Interviewer: The target is a universal stress protein from Nitrosopumilales, with this sequence: MQKNVRIKNILVPLDGSKNSVRGLTHAIDLAKQNNATILGIHVMPTFFLHSTWRPSNLKEEMLKIAKRIMKSARKHTEKEDIIFKEKILCGFPGSDIVKFANNKRNNVGTIVIGAKSKGVSNFVFGSVSNYVLNKTKVPVLVV

The starting minibinder is: MSFDLTKKEQDILGFNAGLYRLYTAKKNGVSEEDQDKMLDELLNKYFDGDYSELKKEIKEILQ

In silico complex, binder last:
């Protein structure tokens, strides 16, 4: 029987924060060690777009931001000879990240999440990170 | 490394992150009083002046 070993993808949520930079930085190191592809995912929370006072171009601005995040992430990842694939979604960040990771077609082996800890035994997680840790079936590396 | 975002772009991301935190707090059973405080803090951070109409709209969207 021939065994096909697939190099699984590393999923990195990218929200423009310093924590997501930490996540990407460590994901690059892990990808180098495993010759893995990085999937950068950003979820635009678009359910707020129907406000009567909001500029009509808010969705366009959010997409510009998402593309800038991905452009920067791609530049740093591919500088290290790691393949980077971007995924930009509209929806609910926690649940959509979990759906993406749990979908076997995406071949996600690990999620890398940045979290900040300051000299204590306990970590403080944001709302998205907590949701992913509690709901995903895929291993999570917290960095 | 950094994402080289402008202040306006950082503010848009920050405000959206705050709204998502409020959404998850509501799903996790945080009291309506505490949700109201969270929303006021978020709006005070990003808007000057009277945000009462915006606050009403956000509360309706998050129902």
């Amino acid at each position: 029987m021939q065994k096909n070993v697939r190099i699984k993808n590393i999923l990195v949520p990218l929200d423009g924060s310093k924590n997501s930079v930490r996540g990407l930085t460590h994901a690059i190191d892990l990808a180098k060690q495993n010759n893995a592809t990085i999937l950068g995912i950003h979820v635009m929370p678009t359910f707020f777009l129907h406000s009567t006072w909001r500029p009509s171009n808010l969705k366009e601005e959010m997409l510009k931001i998402a593309k800038r995040i991905m452009k920067s992430a791609r530049k740093h990842t591919e500088k290290e000879d790691i393949i980077f694939k971007e995924k930009i979604l509209c929806g609910f960040p926690g649940s959509d990240i979990v759906k993406f990771a749990n979908n076997k077609r995406n071949n996600v082996g690990t999620i890398v999440i940045g979290a900040k800890s300051k000299g204590v035994s306990n970590f403080v997680f944001g709302s998205v990170s907590n949701y992913v840790l509690n709901k995903t079936k895929v291993p999570v590396l917290v960095v | 490394m950094s994402f080289d975002l402008t202040k306006k772009e950082q503010d848009i991301l920050g405000f959206n992150a705050g709204l998502y935190r409020l959404y998850t707090a509501k799903k996790n059973g945080v009291s309506e009083e505490d949700q109201d405080k969270m929303l006021d803090e978020l709006l005070n951070k990003y808007f000057d002046g009277d945000y009462s109409e915006l606050k009403k709209e956000i509360k309706e969207i998050l129902q």

Designer: Every structure and binding effect discussed here is a prediction, and none has been measured.

Interviewer: What does F3→I/L13→N do in the binder?

Designer: It is predicted to weaken binding, so the start remains the running best. A loop loses an aromatic ring and a helix 1 leucine turns polar, but neither design docks reliably enough for contacts to explain the result.

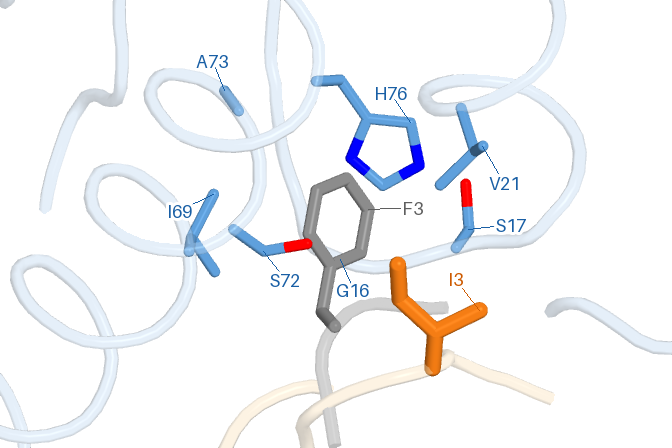
F3→I near target V21, I69 and A73, with the old side chain gray, the new one orange and target residues blue. The close-ups each come from a single predicted structure, whose polar contacts are dashed; only those that persist from model to model count as bonds in the text.

Interviewer: And N16→Y/L62→F?

Designer: Computed binding stays about level, and the mutant is not kept. Adding rings in helix 1 and the end loop still leaves the binder's placement uncertain.

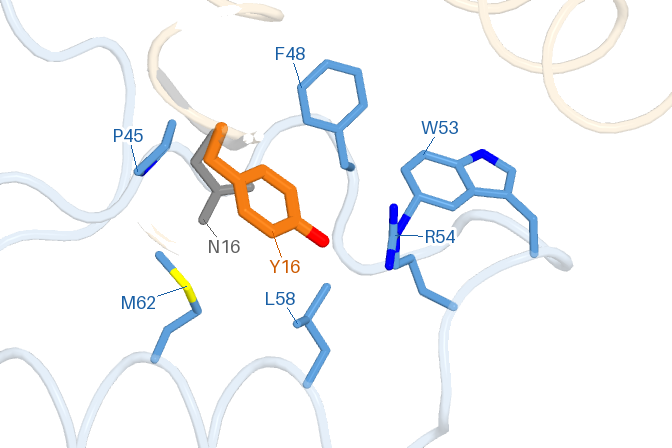
N16→Y beside target F48, W53, L58 and M62.

Interviewer: What about F3→M/T24→A?

Designer: That pair is predicted to be harmful. The loop ring becomes a flexible chain and helix 1 loses a hydroxyl, but without a dependable bound structure the cause is unclear.

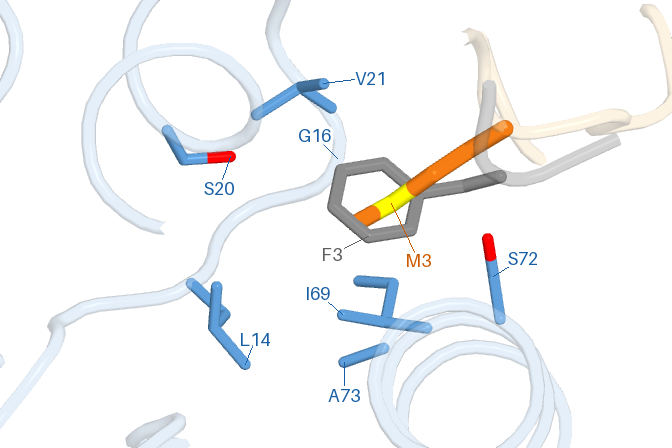
F3→M among target L14, V21, I69 and A73.

Interviewer: How does F3→D/L5→I fare?

Designer: Computed binding goes down. Both swaps lie in the opening loop, and neither design has a settled position. Trading a hydrophobic ring for a charge may be costly, though that is only an inference.

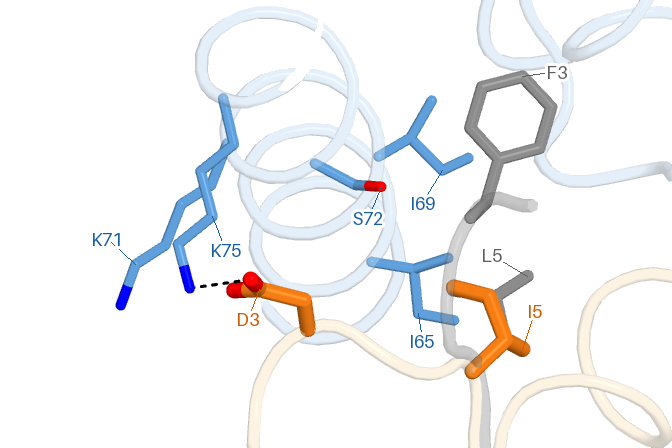
F3→D/L5→I near target I65, I69 and S72, with the old binder overlaid on the new pose.

Interviewer: And K8→R/N16→V?

Designer: This mutant is predicted to strengthen binding greatly and becomes the running best. The binder now takes a well-defined position, with R8 on helix 1 forming a salt bridge to target E61, and V16 resting against target L58 and M62. Valine plausibly suits that greasy patch better than a polar amide, but the two swaps cannot be credited separately.

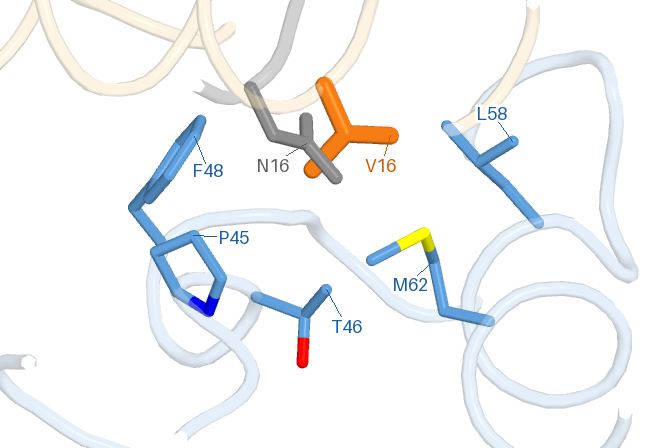
N16→V facing target F48, L58 and M62.

Interviewer: What happens with M1→S/V30→A?

Designer: It is predicted to be helpful, and both loop swaps carry forward. Binder M1 lies against target V21, L24, T25 and H76, whereas serine only grazes V21. Position 30 makes no lasting contact either way. Elsewhere, binder F3 gains target A73, binder L13 trades target I65 for V124 and F125, and binder I12 leaves target M62. The benefit may come from this resettling.

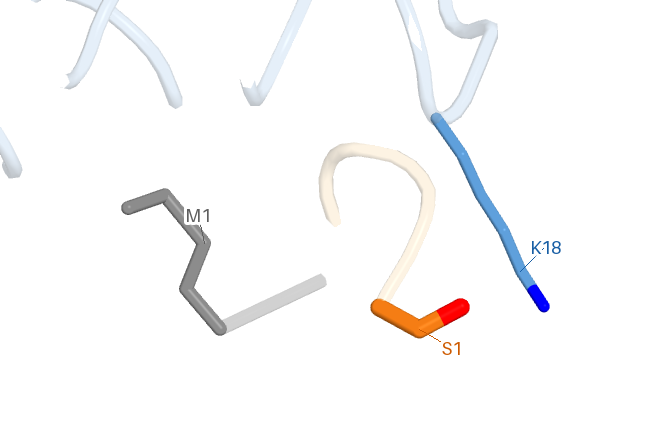
M1→S near target K18, with the old binder overlaid on the new pose.

Interviewer: What about D4→E/R8→M?

Designer: It is predicted to be very damaging, and the binder no longer docks reliably. In the running best, loop residue D4 makes a backbone hydrogen bond with target R68, and R8 pairs with target E61. Methionine cannot form that salt bridge, a likely cause, although the longer acid at position 4 could contribute.

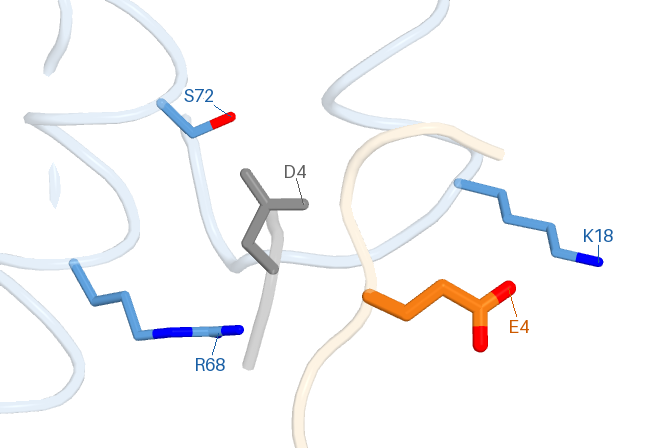
D4→E beside target K18, R68 and S72.

Interviewer: And S1→M/F3→K?

Designer: Computed binding drops sharply, and the placement becomes uncertain. Binder F3 normally nestles among target L14, G16, S20, V21, I69, S72 and A73, a largely nonpolar pocket ill suited to lysine's charge. Since an earlier design docks well with M1, losing the ring is the likelier problem.

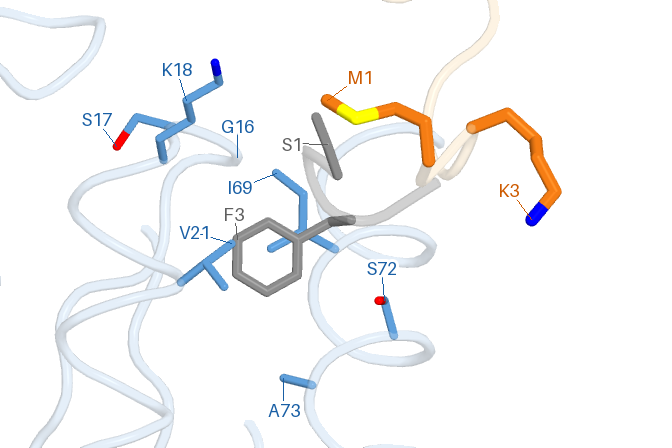
S1→M/F3→K near target K18, V21 and I69, with the mutant overlaid on the earlier design's pose.

Interviewer: What does V16→L/A17→N do?

Designer: It is predicted to destabilize the complex severely. On helix 1, leucine keeps target M62 but exchanges L58 for F48. Binder A17 sits against target V124 and F125, while asparagine finds no steady partner, suggesting that this spot favors something small and nonpolar. New contacts elsewhere, including a hydrogen bond from binder Y20 to the backbone of target G94, do not compensate.

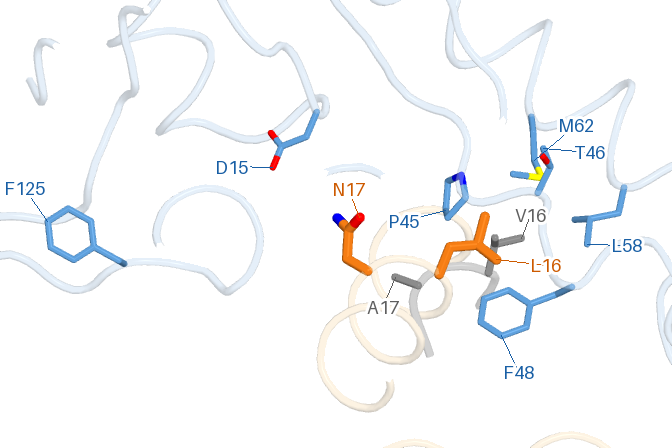
V16→L/A17→N among target F48, L58, M62 and F125.

Interviewer: How about N28→K?

Designer: The swap is predicted to be harmless but brings no gain, so it is left out. Neither side chain at this helix 1 position consistently reaches the target.

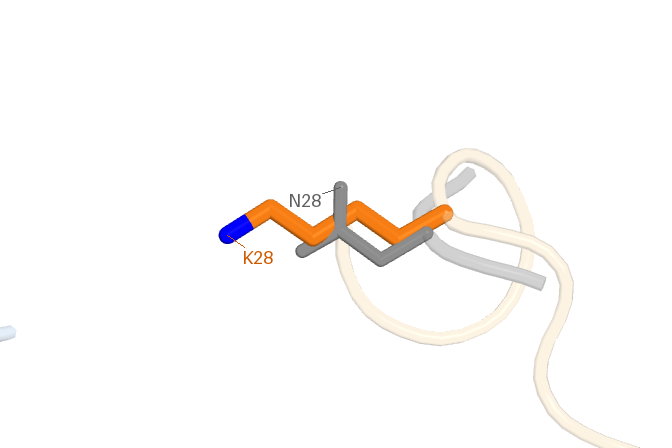
N28→K, with no target residue near enough to show.

Interviewer: And F3→Q/Y20→H?

Designer: This mutant is predicted to weaken binding greatly, and it has no trustworthy docked position. Glutamine takes away the loop ring that fills the pocket. Meanwhile, a smaller, more polar ring replaces Y20 on helix 1, which lies against target P45, F47, F48, P93 and F125. Either loss could account for the result.

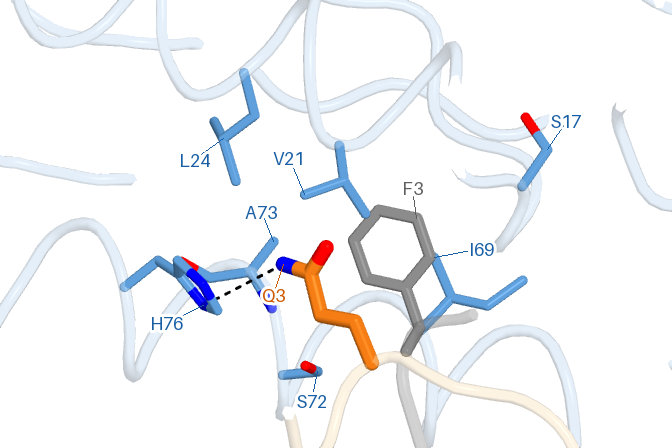
F3→Q among target V21, L24, I69 and A73.

Interviewer: What about L62→F alone?

Designer: It is predicted to be tolerated, with no real change, and is not adopted. Either side chain in the end loop touches target F48, so the ring appears to add little.

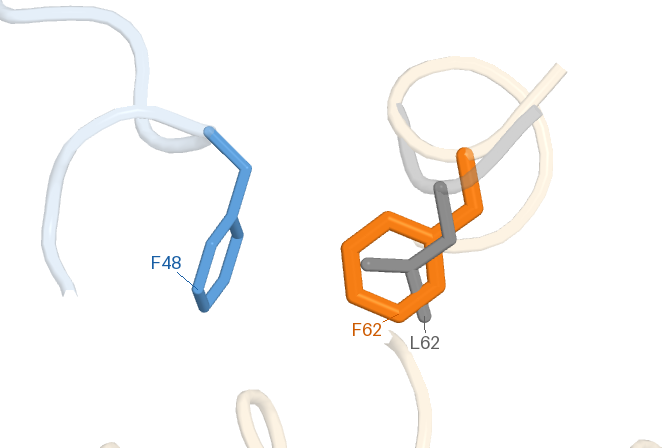
L62→F next to target F48.

Interviewer: How does F15→Y fare?

Designer: Computed binding goes up, making this the running best. On helix 1, phenylalanine leans on target W53. Tyrosine instead lies against target P55 and L58 and hydrogen-bonds to the backbone of target R54, so the added hydroxyl probably helps anchor the ring. Elsewhere, the binder's own F47 and D50 gain contacts with target R54, binder L62 moves from target F48 to W53, and binder L5 loses target I69.

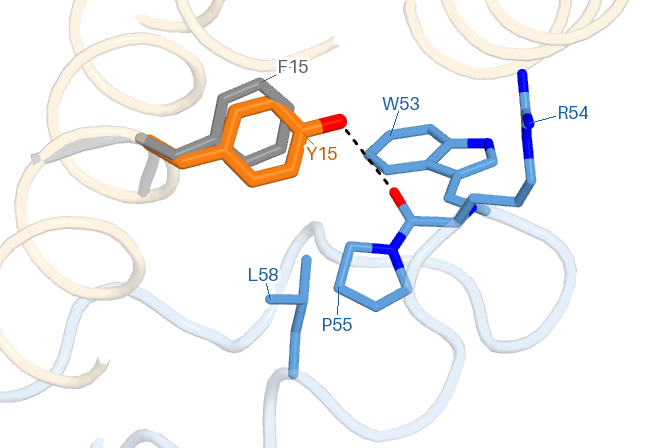
F15→Y beside target W53, R54, P55 and L58.

Interviewer: And Y15→L?

Designer: That is predicted to be harmful, so tyrosine stays. Leucine cannot make the hydrogen bond to target R54 and holds no steady contact at all. Other contacts shift too, with binder L13 leaving target V124 and F125 for I65. Hydrophobicity alone seems insufficient at position 15.

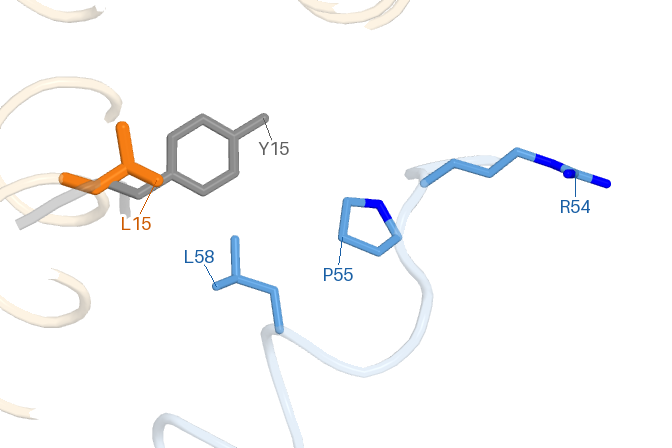
Y15→L near target R54, P55 and L58.

Interviewer: What happens with Y23→I/L54→Y?

Designer: The pair is predicted to destabilize the complex. On helix 1, Y23 touches target F47 and F48, but isoleucine reaches only F48. On helix 3, L54 touches target W53 and R54, but tyrosine keeps only R54. Binder D50 also loses its backbone hydrogen bond with target R54. Each swap gives up an aromatic partner, so both may contribute.

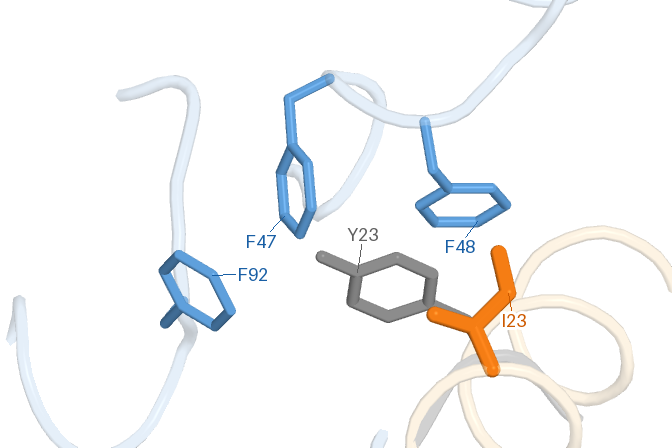
Y23→I facing target F47, F48 and F92.

Interviewer: What about N28→K/E57→Q?

Designer: Predicted binding is essentially unchanged, and the running best stands. Position 28 still has no steady partner, and position 57 on helix 3 only brushes target T52 and W53, whether charged or neutral.

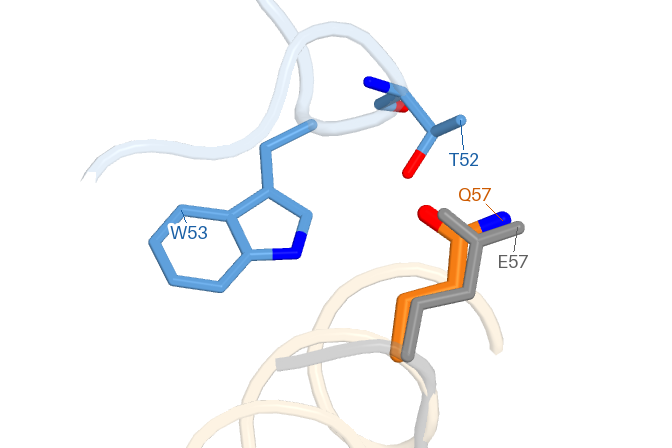
E57→Q beside target T52 and W53.

Interviewer: And L13→Y/L54→F?

Designer: Computed binding falls steeply. Tyrosine retains leucine's contacts with target M62, V124 and F125, adds I65 and H42, and hydrogen-bonds to H42. Phenylalanine at 54 keeps target W53 and R54. However, binder F3 loses target S20, binder V16 loses target L49, and binder D50 loses its bond to target R54. The extra bulk may displace neighbors, but the contacts do not fully explain so large a drop.

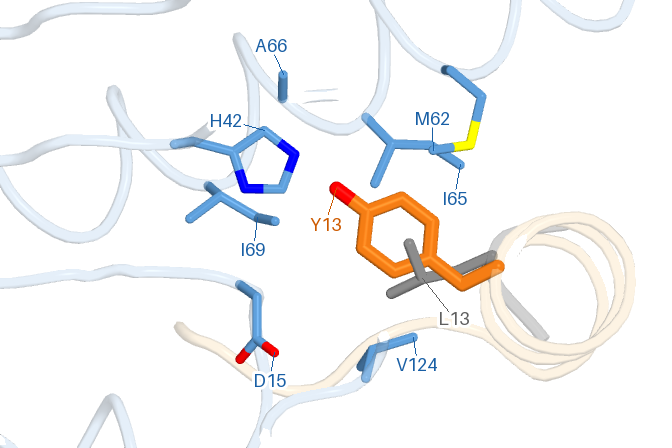
L13→Y among target H42, M62, I65 and V124.

Interviewer: What does E9→D/I61→T do?

Designer: It is predicted to be advantageous, and both swaps are kept. On helix 1, the shorter acid preserves the salt bridge to target R68 and the contact with I65, though it no longer lies along R68. On helix 3, threonine still touches target H50 and replaces nonpolar contact with target W53 by a hydrogen bond. Binder F3, L5 and L13 gain target L24, I69 and I65 respectively, while some contacts go, including binder D4's backbone bond. Either swap could supply the benefit.

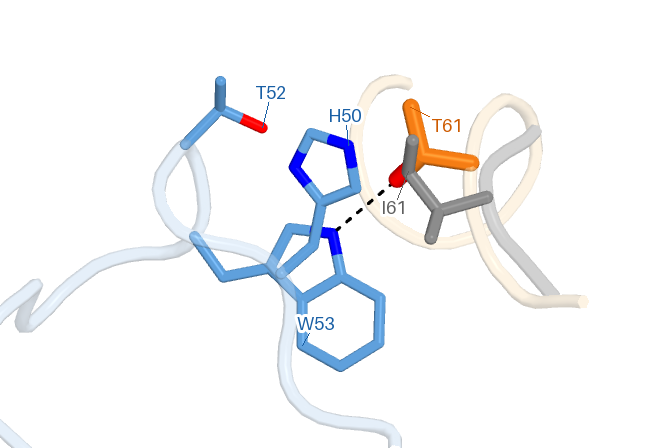
I61→T beside target H50, T52 and W53.

Interviewer: How about L13→F/Y23→H?

Designer: This mutant is predicted to weaken binding and is set aside. Phenylalanine keeps target M62, I65 and F125 and adds H42, I69 and V124, while binder F3 loses target S20. Histidine still meets target F47 and F48. Crowding at 13 or a more polar ring at 23 might be responsible, but the contacts leave that open.

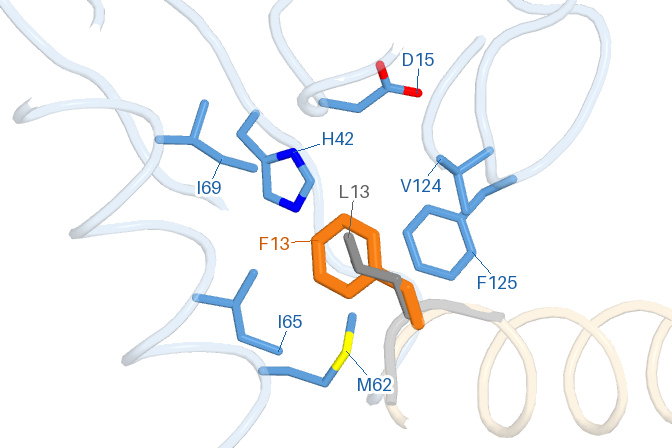
L13→F among target H42, M62, I65, I69, V124 and F125.

Interviewer: Which design comes out best overall?

Designer: The one carrying M1→S/K8→R/E9→D/F15→Y/N16→V/V30→A/I61→T. It has a confidently modelled interface and is predicted to bind far better than the start. Its sequence is: SSFDLTKRDQDILGYVAGLYRLYTAKKNGASEEDQDKMLDELLNKYFDGDYSELKKEIKETLQ

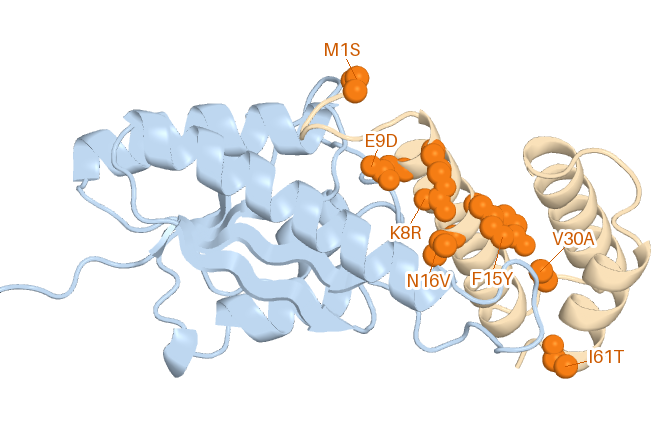
The whole final complex, with the target pale blue, the binder pale orange and side chains that differ from the start as orange spheres.

Interviewer: So what does this target want from a binder?

Designer: The predictions favor a hydrophobic face on helix 1, supported by a loop anchor and by helix 3. The anchor is binder F3, in the pocket around target L14, V21, I69 and A73. Every mutant replacing it fares worse, although each also carries another swap.

Along helix 1, they favor modest nonpolar side chains at L13, V16 and A17, against the patch formed by target L58, M62, I65, V124 and F125. Binder Y20 and Y23 bring aromatic rings to target F47 and F48. Charge matches at the edge, with binder R8 opposite target E61 and binder D9 opposite target R68. The clearest single-swap evidence supports tyrosine at 15, which combines packing with a hydrogen bond to the target's backbone. On helix 3, binder L54, I58 and T61 gather around target W53, with threonine supplying a hydrogen bond.

The predictions argue against polar or charged replacements at 3 and 17, removing the positive charge at 8, shrinking the side chains at 20 and 23, and putting rings at 13 or 54, though all these warnings rest on paired swaps. A bigger side chain can touch more of this target while computed binding still goes down.